Client: What surface of the target does this binder cover?

Consultant: It covers a mostly hydrophobic helical patch, along with polar and charged residues in the neighbouring loops, on the mannose-specific IIB component of a PTS system from the Terrabacteria group. All structures and binding effects here are computed from modelled interfaces rather than measured.

Client: The target sequence is: MRNIVLTRIDERLIHGQVMTSWLKVSSANVVLIIDDASASNTFLKRVLLAAAPKELKVYVMTHTDAAVYLKEASEPGEKIFIITKVPKPLLQIIKEGVILHEIILGNMGGAEGRKMFSRNISASPEEIQDMREIINCGVSIYCQMIPADLKENIKGLL

The starting minibinder, 94 residues long, is: SELTPEEQAAAEARAKELAKEYKVFLKENKEELAGKKLVQVLIDFIVYVMKKSDGVLKRKIDGTDDKDEILYMVMKWLLKNPGLQVFADNVLAQ

The predicted pose of the binder on its target:
């Protein structure tokens, strides 16, 4: 299993201003974006990679490719930050045998089909069910927008 | 989510229109584009299309010097526009 130091859900992926703070606290040197639509589109993938800092290795993968990659042996000094826009890809890789212990739920703003789930977080019924299934697999999910915030376990909110 | 056959056909038709517009854009901006890599030329073209399509986006883009914010706006636009995705992939495949 590759060394996963942080797993976060944030709809802005690597473009949000809070991303810099999360990279610092995790000490990550690799970012893995799991998004099937982005991984399957060559130009969209290149636009995502163009936003990345030069010092940072950034990969964009489907959930299937990400699961294969993460189950490989860790490399010395490698620290992986996983980021997705929604919960589903994380449920999918957990079901494929990737070991996760916790997920930080960040920005998931208002969109069609989403309702306010918690302060500053909106989710659809499907997204809520995906998070319930993740928790049922033994993975903790915490609401935390910035590293300075207190973690709030979402299990009591579901 | 997968596109319906109707949505796929519309995306392909839009990609053909964009390809015609792209040829004009290359001719009209030849000096400004000189020396740029293909990916950057495509980003510049998509920004051009965004500004023509949406006056609010035009003001946001013109009002910022932050290249990362512009790339984020490009990403959001691409996700909503399958025709742009087909167009860009076709150009990159050459």
């Amino acid at each position: 299993m590759r060394n996963i130091v942080l797993t976060r859900i944030d709809e802005r992926l690597i473009h949000g201003q809070v991303m810099t703070s999360w990279l610092k606290v995790s000490s990550a040197n690799v970012v893995l974006i799991i998004d099937d639509a982005s991984a399957s589109n060559t130009f969209l993938k290149r636009v995502l990679l163009a936003a990345a800092p030069k010092e940072l290795k950034v990969y964009v993968m489907t959930h299937t490719d990400a699961a294969v990659y993460l189950k490989e042996a860790s490399e010395p000094g490698e620290k992986i930050f996983i980021i997705t826009k929604v919960p589903k890809p994380l449920l999918q890789i957990i079901k494929e045998g990737v070991i996760l212990h916790e997920i930080i739920l960040g920005n998931m703003g208002g969109a069609e089909g989403r309702k306010m789930f918690s302060r500053n977080i909106s989710a659809s019924p499907e997204e809520i069910q995906d998070m319930r299934e993740i928790i049922n697999c033994g993975v903790s999910i915490y609401c935390q927008m910035i590293p300075a915030d207190l973690k709030e376990n979402i299990k009591g909110l579901l | 989510s997968e596109l319906t056959p109707e949505e796929q056909a519309a995306a392909e038709a839009r990609a053909k229109e964009l390809a015609k517009e792209y040829k004009v854009f290359l001719k009209e901006n030849k000096e400004e584009l000189a020396g740029k890599k293909l990916v950057q030329v495509l980003i510049d073209f998509i920004v051009y299309v965004m500004k023509k399509s949406d006056g609010v986006l035009k003001r946001k883009i013109d009002g910022t010097d932050d290249k990362d914010e512009i790339l984020y706006m490009v990403m959001k636009w691409l996700l909503k526009n399958p025709g742009l995705q087909v167009f860009a992939d076709n150009v990159l495949a050459q």

How do they fit together?

Consultant: The hub is target Phe43, surrounded by binder Leu42, Ile43 and Ile46 from helix 2, Leu78 from helix 4, and Ala88 and Leu92 from helix 5. Binder Met75 lies against target Leu44, Val47 and Leu48. At the loops, binder Glu69 forms a salt bridge with target Arg12, binder Tyr72 rests on target Arg12 and His15, and binder Gln85 hydrogen-bonds to target Asn41.

Client: What does the binder mutation Q85H do?

Consultant: Q85H is predicted to be neutral. On helix 5, Gln85 both touches target Asn41 and hydrogen-bonds to it, and histidine does the same. Either side chain can donate or accept a hydrogen bond, which probably makes them interchangeable here. The starting design remains the current lead.

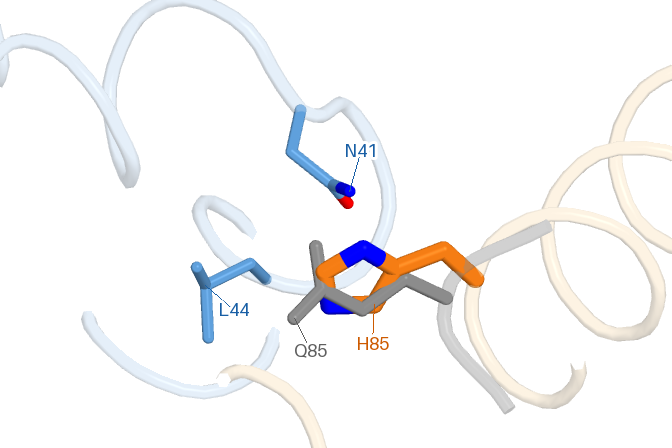
Q85H beside target Asn41 and Leu44, with the old side chain in gray, the new one in orange and target residues in blue. The close-ups each come from a single predicted structure, whose polar contacts are dashed; the description keeps to bonds found in a majority of the models.

Client: And D89N, one turn along that helix?

Consultant: The D89N mutant is predicted to bind more tightly. Binder Asp89 only grazes target Asn41, Thr42 and Phe43, whereas Asn89 hydrogen-bonds to Asn41 and to the backbone of Phe43. The amide keeps roughly the same shape while shedding a charge and adding a donor, which seems to suit these uncharged partners. This mutant becomes the current lead.

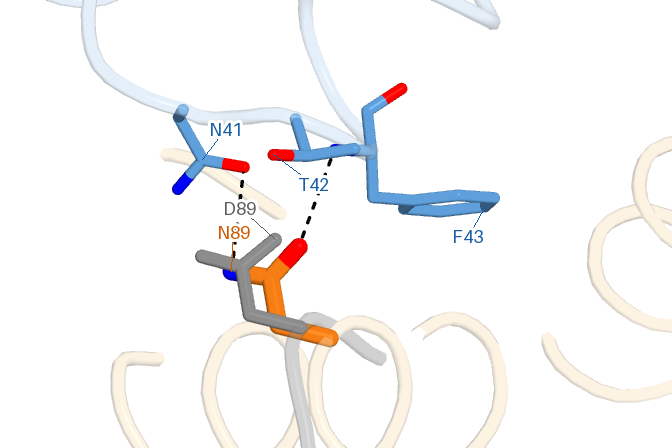
D89N with target Asn41, Thr42 and Phe43.

Client: What happens with I46W?

Consultant: I46W brings a large predicted loss. Ile46, on binder helix 2, sits against target Phe43, but with tryptophan the complex cannot be modelled reliably, so the new contacts are unknown. The indole may be too big for a space shared by so many side chains. The mutation is dropped.

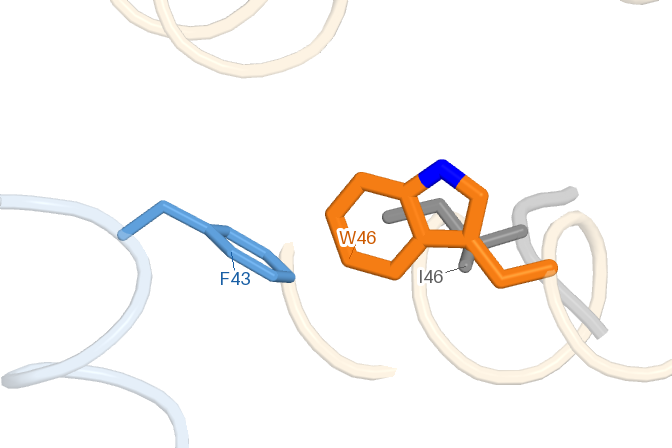
I46W next to target Phe43.

Client: How does A88Y fare?

Consultant: A88Y scores far below the current lead. Binder Ala88 meets target Phe43 from helix 5 with just a methyl group. The tyrosine mutant has no trustworthy bound arrangement, but where alanine already reaches the target, there is plausibly little room for a ring. Alanine stays.

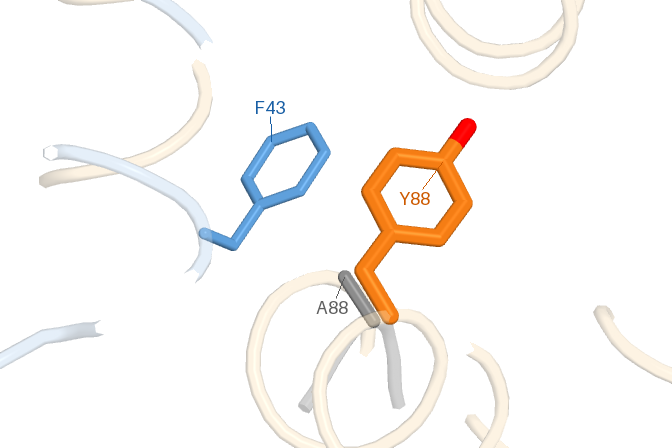
A88Y next to target Phe43.

Client: What about D68H, on helix 4?

Consultant: Predicted binding is sharply reduced by D68H. Binder Asp68 makes only glancing contact with target His15 and Ala51, and the mutant cannot be placed on the target with confidence. Those contacts do not explain so large an effect, though it warns that a lightly engaged residue is not always free to change. Asp68 is kept.

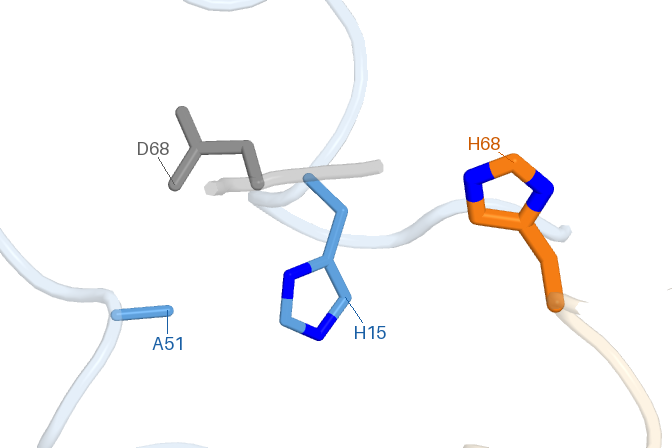
D68H, laid onto the earlier design's pose, near target His15 and Ala51.

Client: What is the effect of I43V?

Consultant: The I43V mutant is predicted to bind more weakly. Binder Ile43, on helix 2, presses against target Phe43 and Val47, while valine, one carbon smaller, scarcely reaches either. The lost hydrophobic packing is the likely cost in this design, and isoleucine stays.

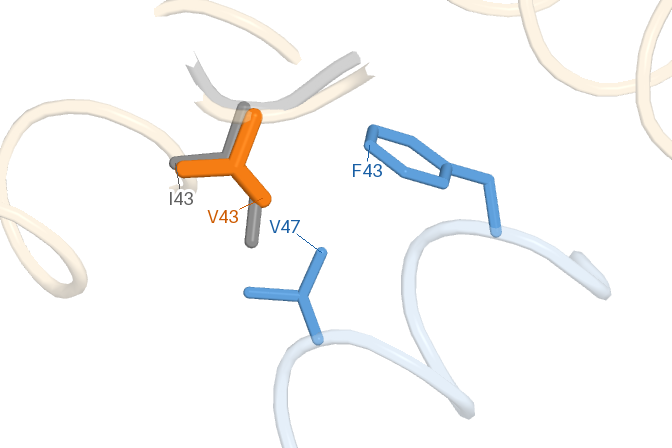
I43V with target Phe43 and Val47.

Client: And N89W?

Consultant: N89W is predicted to be strongly deleterious. It removes the helix 5 amide that hydrogen-bonds to target Asn41 and the Phe43 backbone, and no dependable model shows what replaces those bonds. A bulky indole presumably cannot reproduce that compact polar fit. The current lead keeps Asn89.

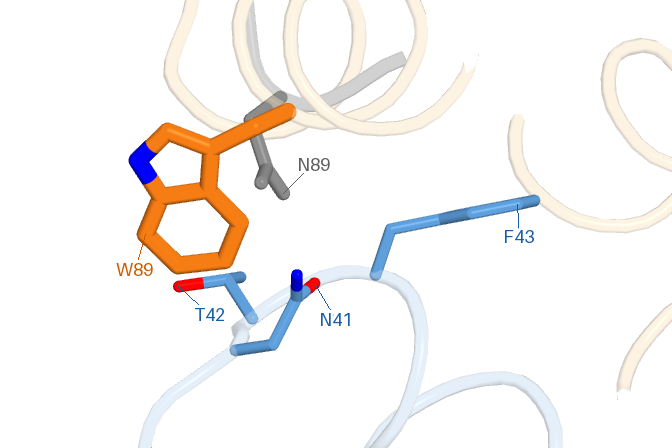
N89W, superimposed on the earlier design's pose, with target Asn41, Thr42 and Phe43.

Client: How does I46Y compare with the current lead?

Consultant: I46Y scores far below it. As with tryptophan, replacing the isoleucine that touches target Phe43 leaves the binder's placement uncertain. The two results suggest that this spot on helix 2 cannot house a large aromatic side chain. The mutation is not kept.

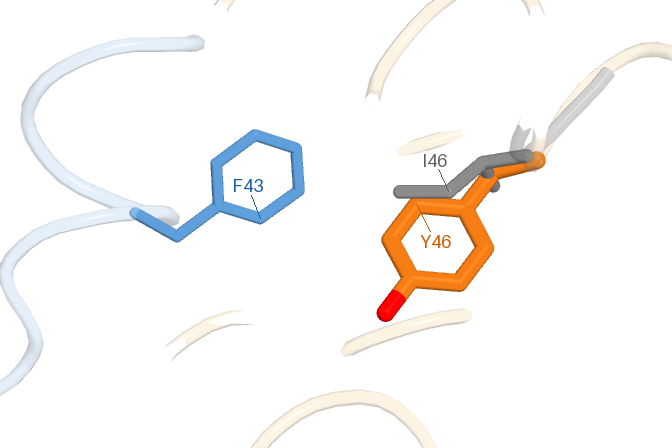
I46Y beside target Phe43.

Client: What does L42G do?

Consultant: L42G gives a predicted loss. Binder Leu42, on helix 2, lies against target Phe43, which glycine hardly touches. The surroundings shift too. Binder Val39 picks up target Phe43 and binder Ala93 picks up target Thr42, but binder Ile46 loses Phe43. Binder Asn89 gives up its hydrogen bond to target Asn41, and binder Gln85 trades its own for one involving backbone. Glycine probably leaves a gap and may loosen the helix, so the new contacts appear to be poor compensation. Leu42 stays.

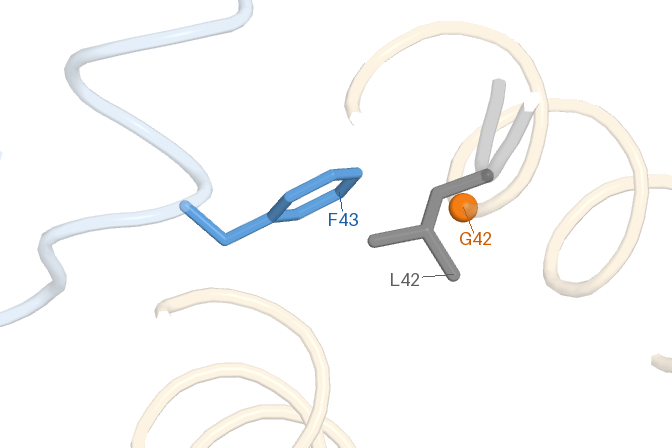
L42G beside target Phe43.

Client: What about L71I?

Consultant: Predicted binding is essentially unchanged by L71I. In the current lead, Leu71 on helix 4 touches target Ala51, whereas isoleucine meets target His15 and Val47. Binder Asp68 also gains contact with His15, while binder Tyr72 loses it. This looks like an even exchange of packing between side chains of equal size, and the mutation is not carried forward.

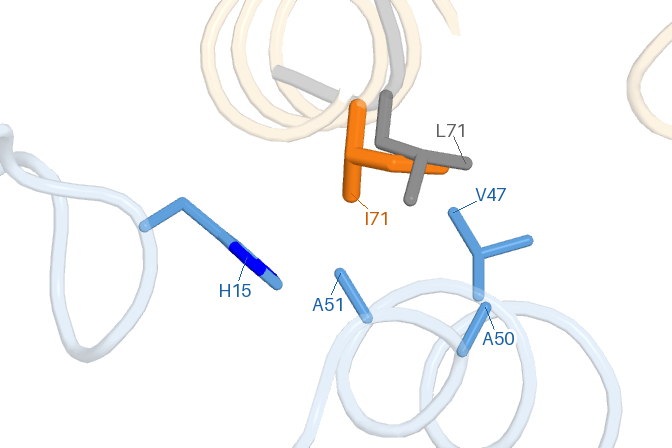
L71I among target His15, Val47, Ala50 and Ala51.

Client: And M75W, on the same helix?

Consultant: M75W brings a large predicted gain. Binder Met75 contacts target Leu44, Val47 and Leu48. Tryptophan keeps Leu44 and Leu48, gives up Val47, extends to target Leu13 and Lys85, and hydrogen-bonds to target Ser38. An indole offers a broad nonpolar face plus an NH donor, and this part of the target apparently has room for the one and a partner for the other. The current lead now carries D89N and M75W.

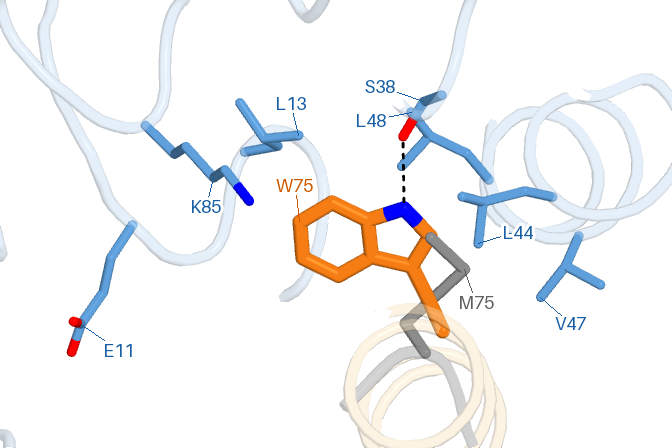
M75W with target Glu11, Leu13, Ser38, Leu44, Val47, Leu48 and Lys85.

Client: What happens with I46T?

Consultant: I46T is predicted to be beneficial. Threonine only brushes target Phe43, where isoleucine sits firmly against it, but binder Leu84 on helix 5 now reaches that ring. A smaller residue on helix 2 may let the cluster settle differently around Phe43, an inference that also fits the losses with tryptophan and tyrosine. I46T joins D89N and M75W in the current lead.

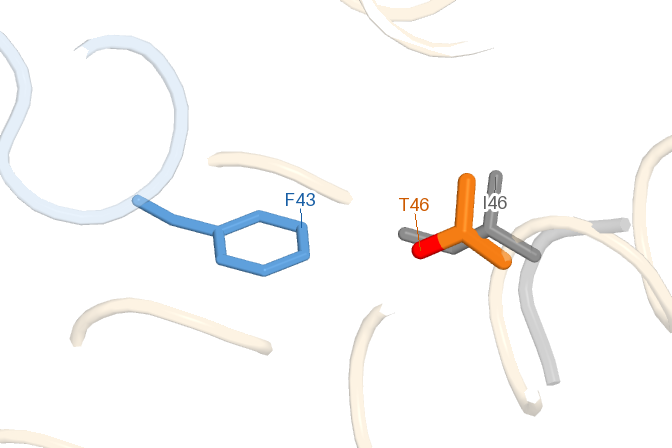
I46T next to target Phe43.

Client: How does L42F fare?

Consultant: The L42F mutant is predicted to bind much more weakly. Both leucine and phenylalanine contact target Phe43 from helix 2, so the contacts alone do not account for it. Given the loss with glycine too, the position may need a medium-sized aliphatic side chain, with a rigid ring fitting poorly. Leucine is retained.

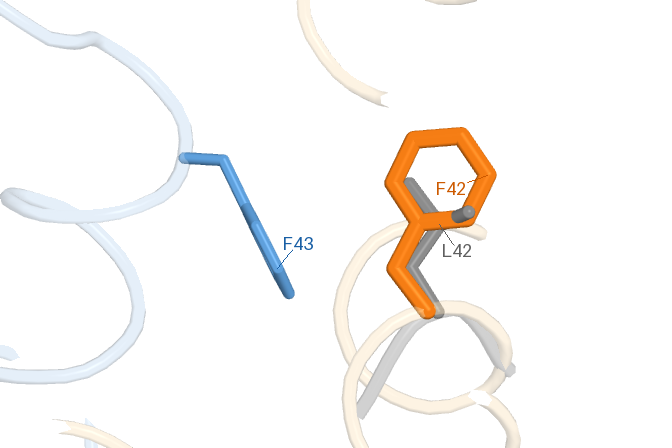
L42F next to target Phe43.

Client: What does I43V do now that the binder has Trp75 and Thr46?

Consultant: Here I43V is predicted to be neutral. Valine loses isoleucine's contact with target Val47 but stays against target Phe43, which it hardly reaches in the earlier mutant. That may be why the same mutation is deleterious there and tolerated here: the effect of a side chain can depend on its neighbours. The current lead keeps Ile43.

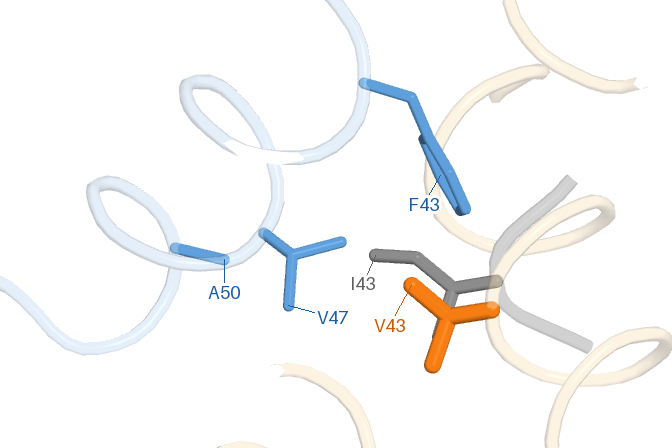
I43V with target Phe43, Val47 and Ala50.

Client: And T46W?

Consultant: T46W scores far below the current lead. Tryptophan makes the contact with target Phe43 that threonine nearly lacks, and binder Trp75 gains target His15. However, binder Leu84 comes off Phe43, and binder Asn89 loses its hydrogen bonds to target Asn41 and the Phe43 backbone. The large ring seems to win its own contact by displacing more useful ones, so Thr46 stays.

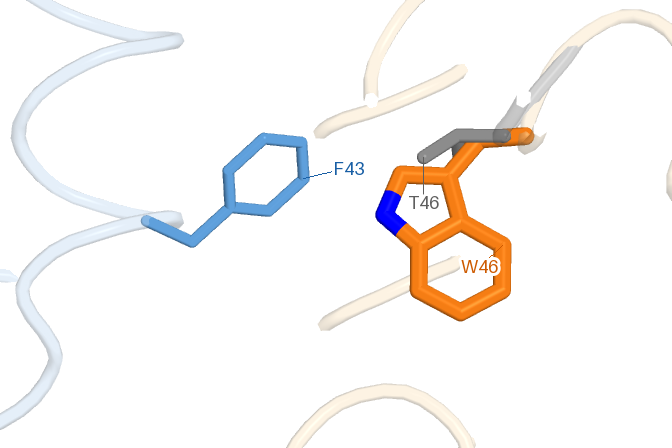
T46W beside target Phe43.

Client: Which design ranks highest overall?

Consultant: It is the one carrying I46T, M75W and D89N. It is predicted to bind much more tightly than the start, and its interface is modelled with confidence. Its sequence is: SELTPEEQAAAEARAKELAKEYKVFLKENKEELAGKKLVQVLIDFTVYVMKKSDGVLKRKIDGTDDKDEILYMVWKWLLKNPGLQVFANNVLAQ

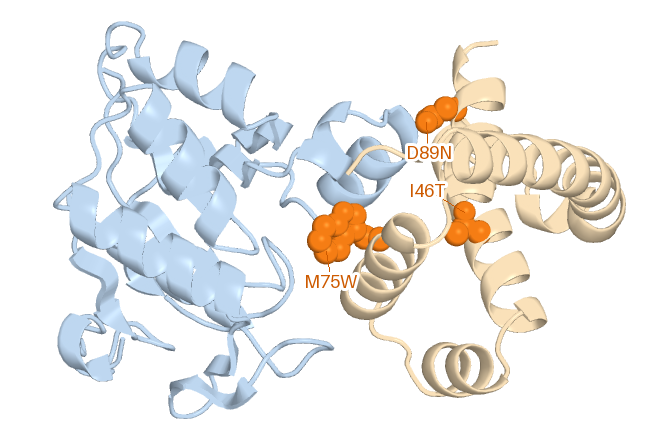
The whole final complex, with the target in pale blue, the binder in pale orange and the side chains that differ from the start as orange spheres.

Client: So what does this target want from a binder?

Consultant: The predictions favor a snug aliphatic enclosure for target Phe43, made of binder Leu42, Ile43, Leu78, Leu84, Ala88 and Leu92. They favor tryptophan at binder position 75, spanning target Leu13, Leu48 and Lys85 and hydrogen-bonding to target Ser38. Near target Asn41 they favor uncharged hydrogen-bonding groups: asparagine at binder position 89, and glutamine or histidine at 85. Binder Glu69 keeps its salt bridge to target Arg12, though no mutant tests its worth.

Elsewhere on the binder, position 46 does best with the small threonine, 71 accepts leucine or isoleucine, and isoleucine is safer than valine at 43. The predictions argue against glycine at 42, histidine at 68 and, most consistently, aromatic rings at 42, 46, 88 or 89. Added bulk pays at position 75, where it reaches new target surface, but is disfavored wherever it is tried around target Phe43.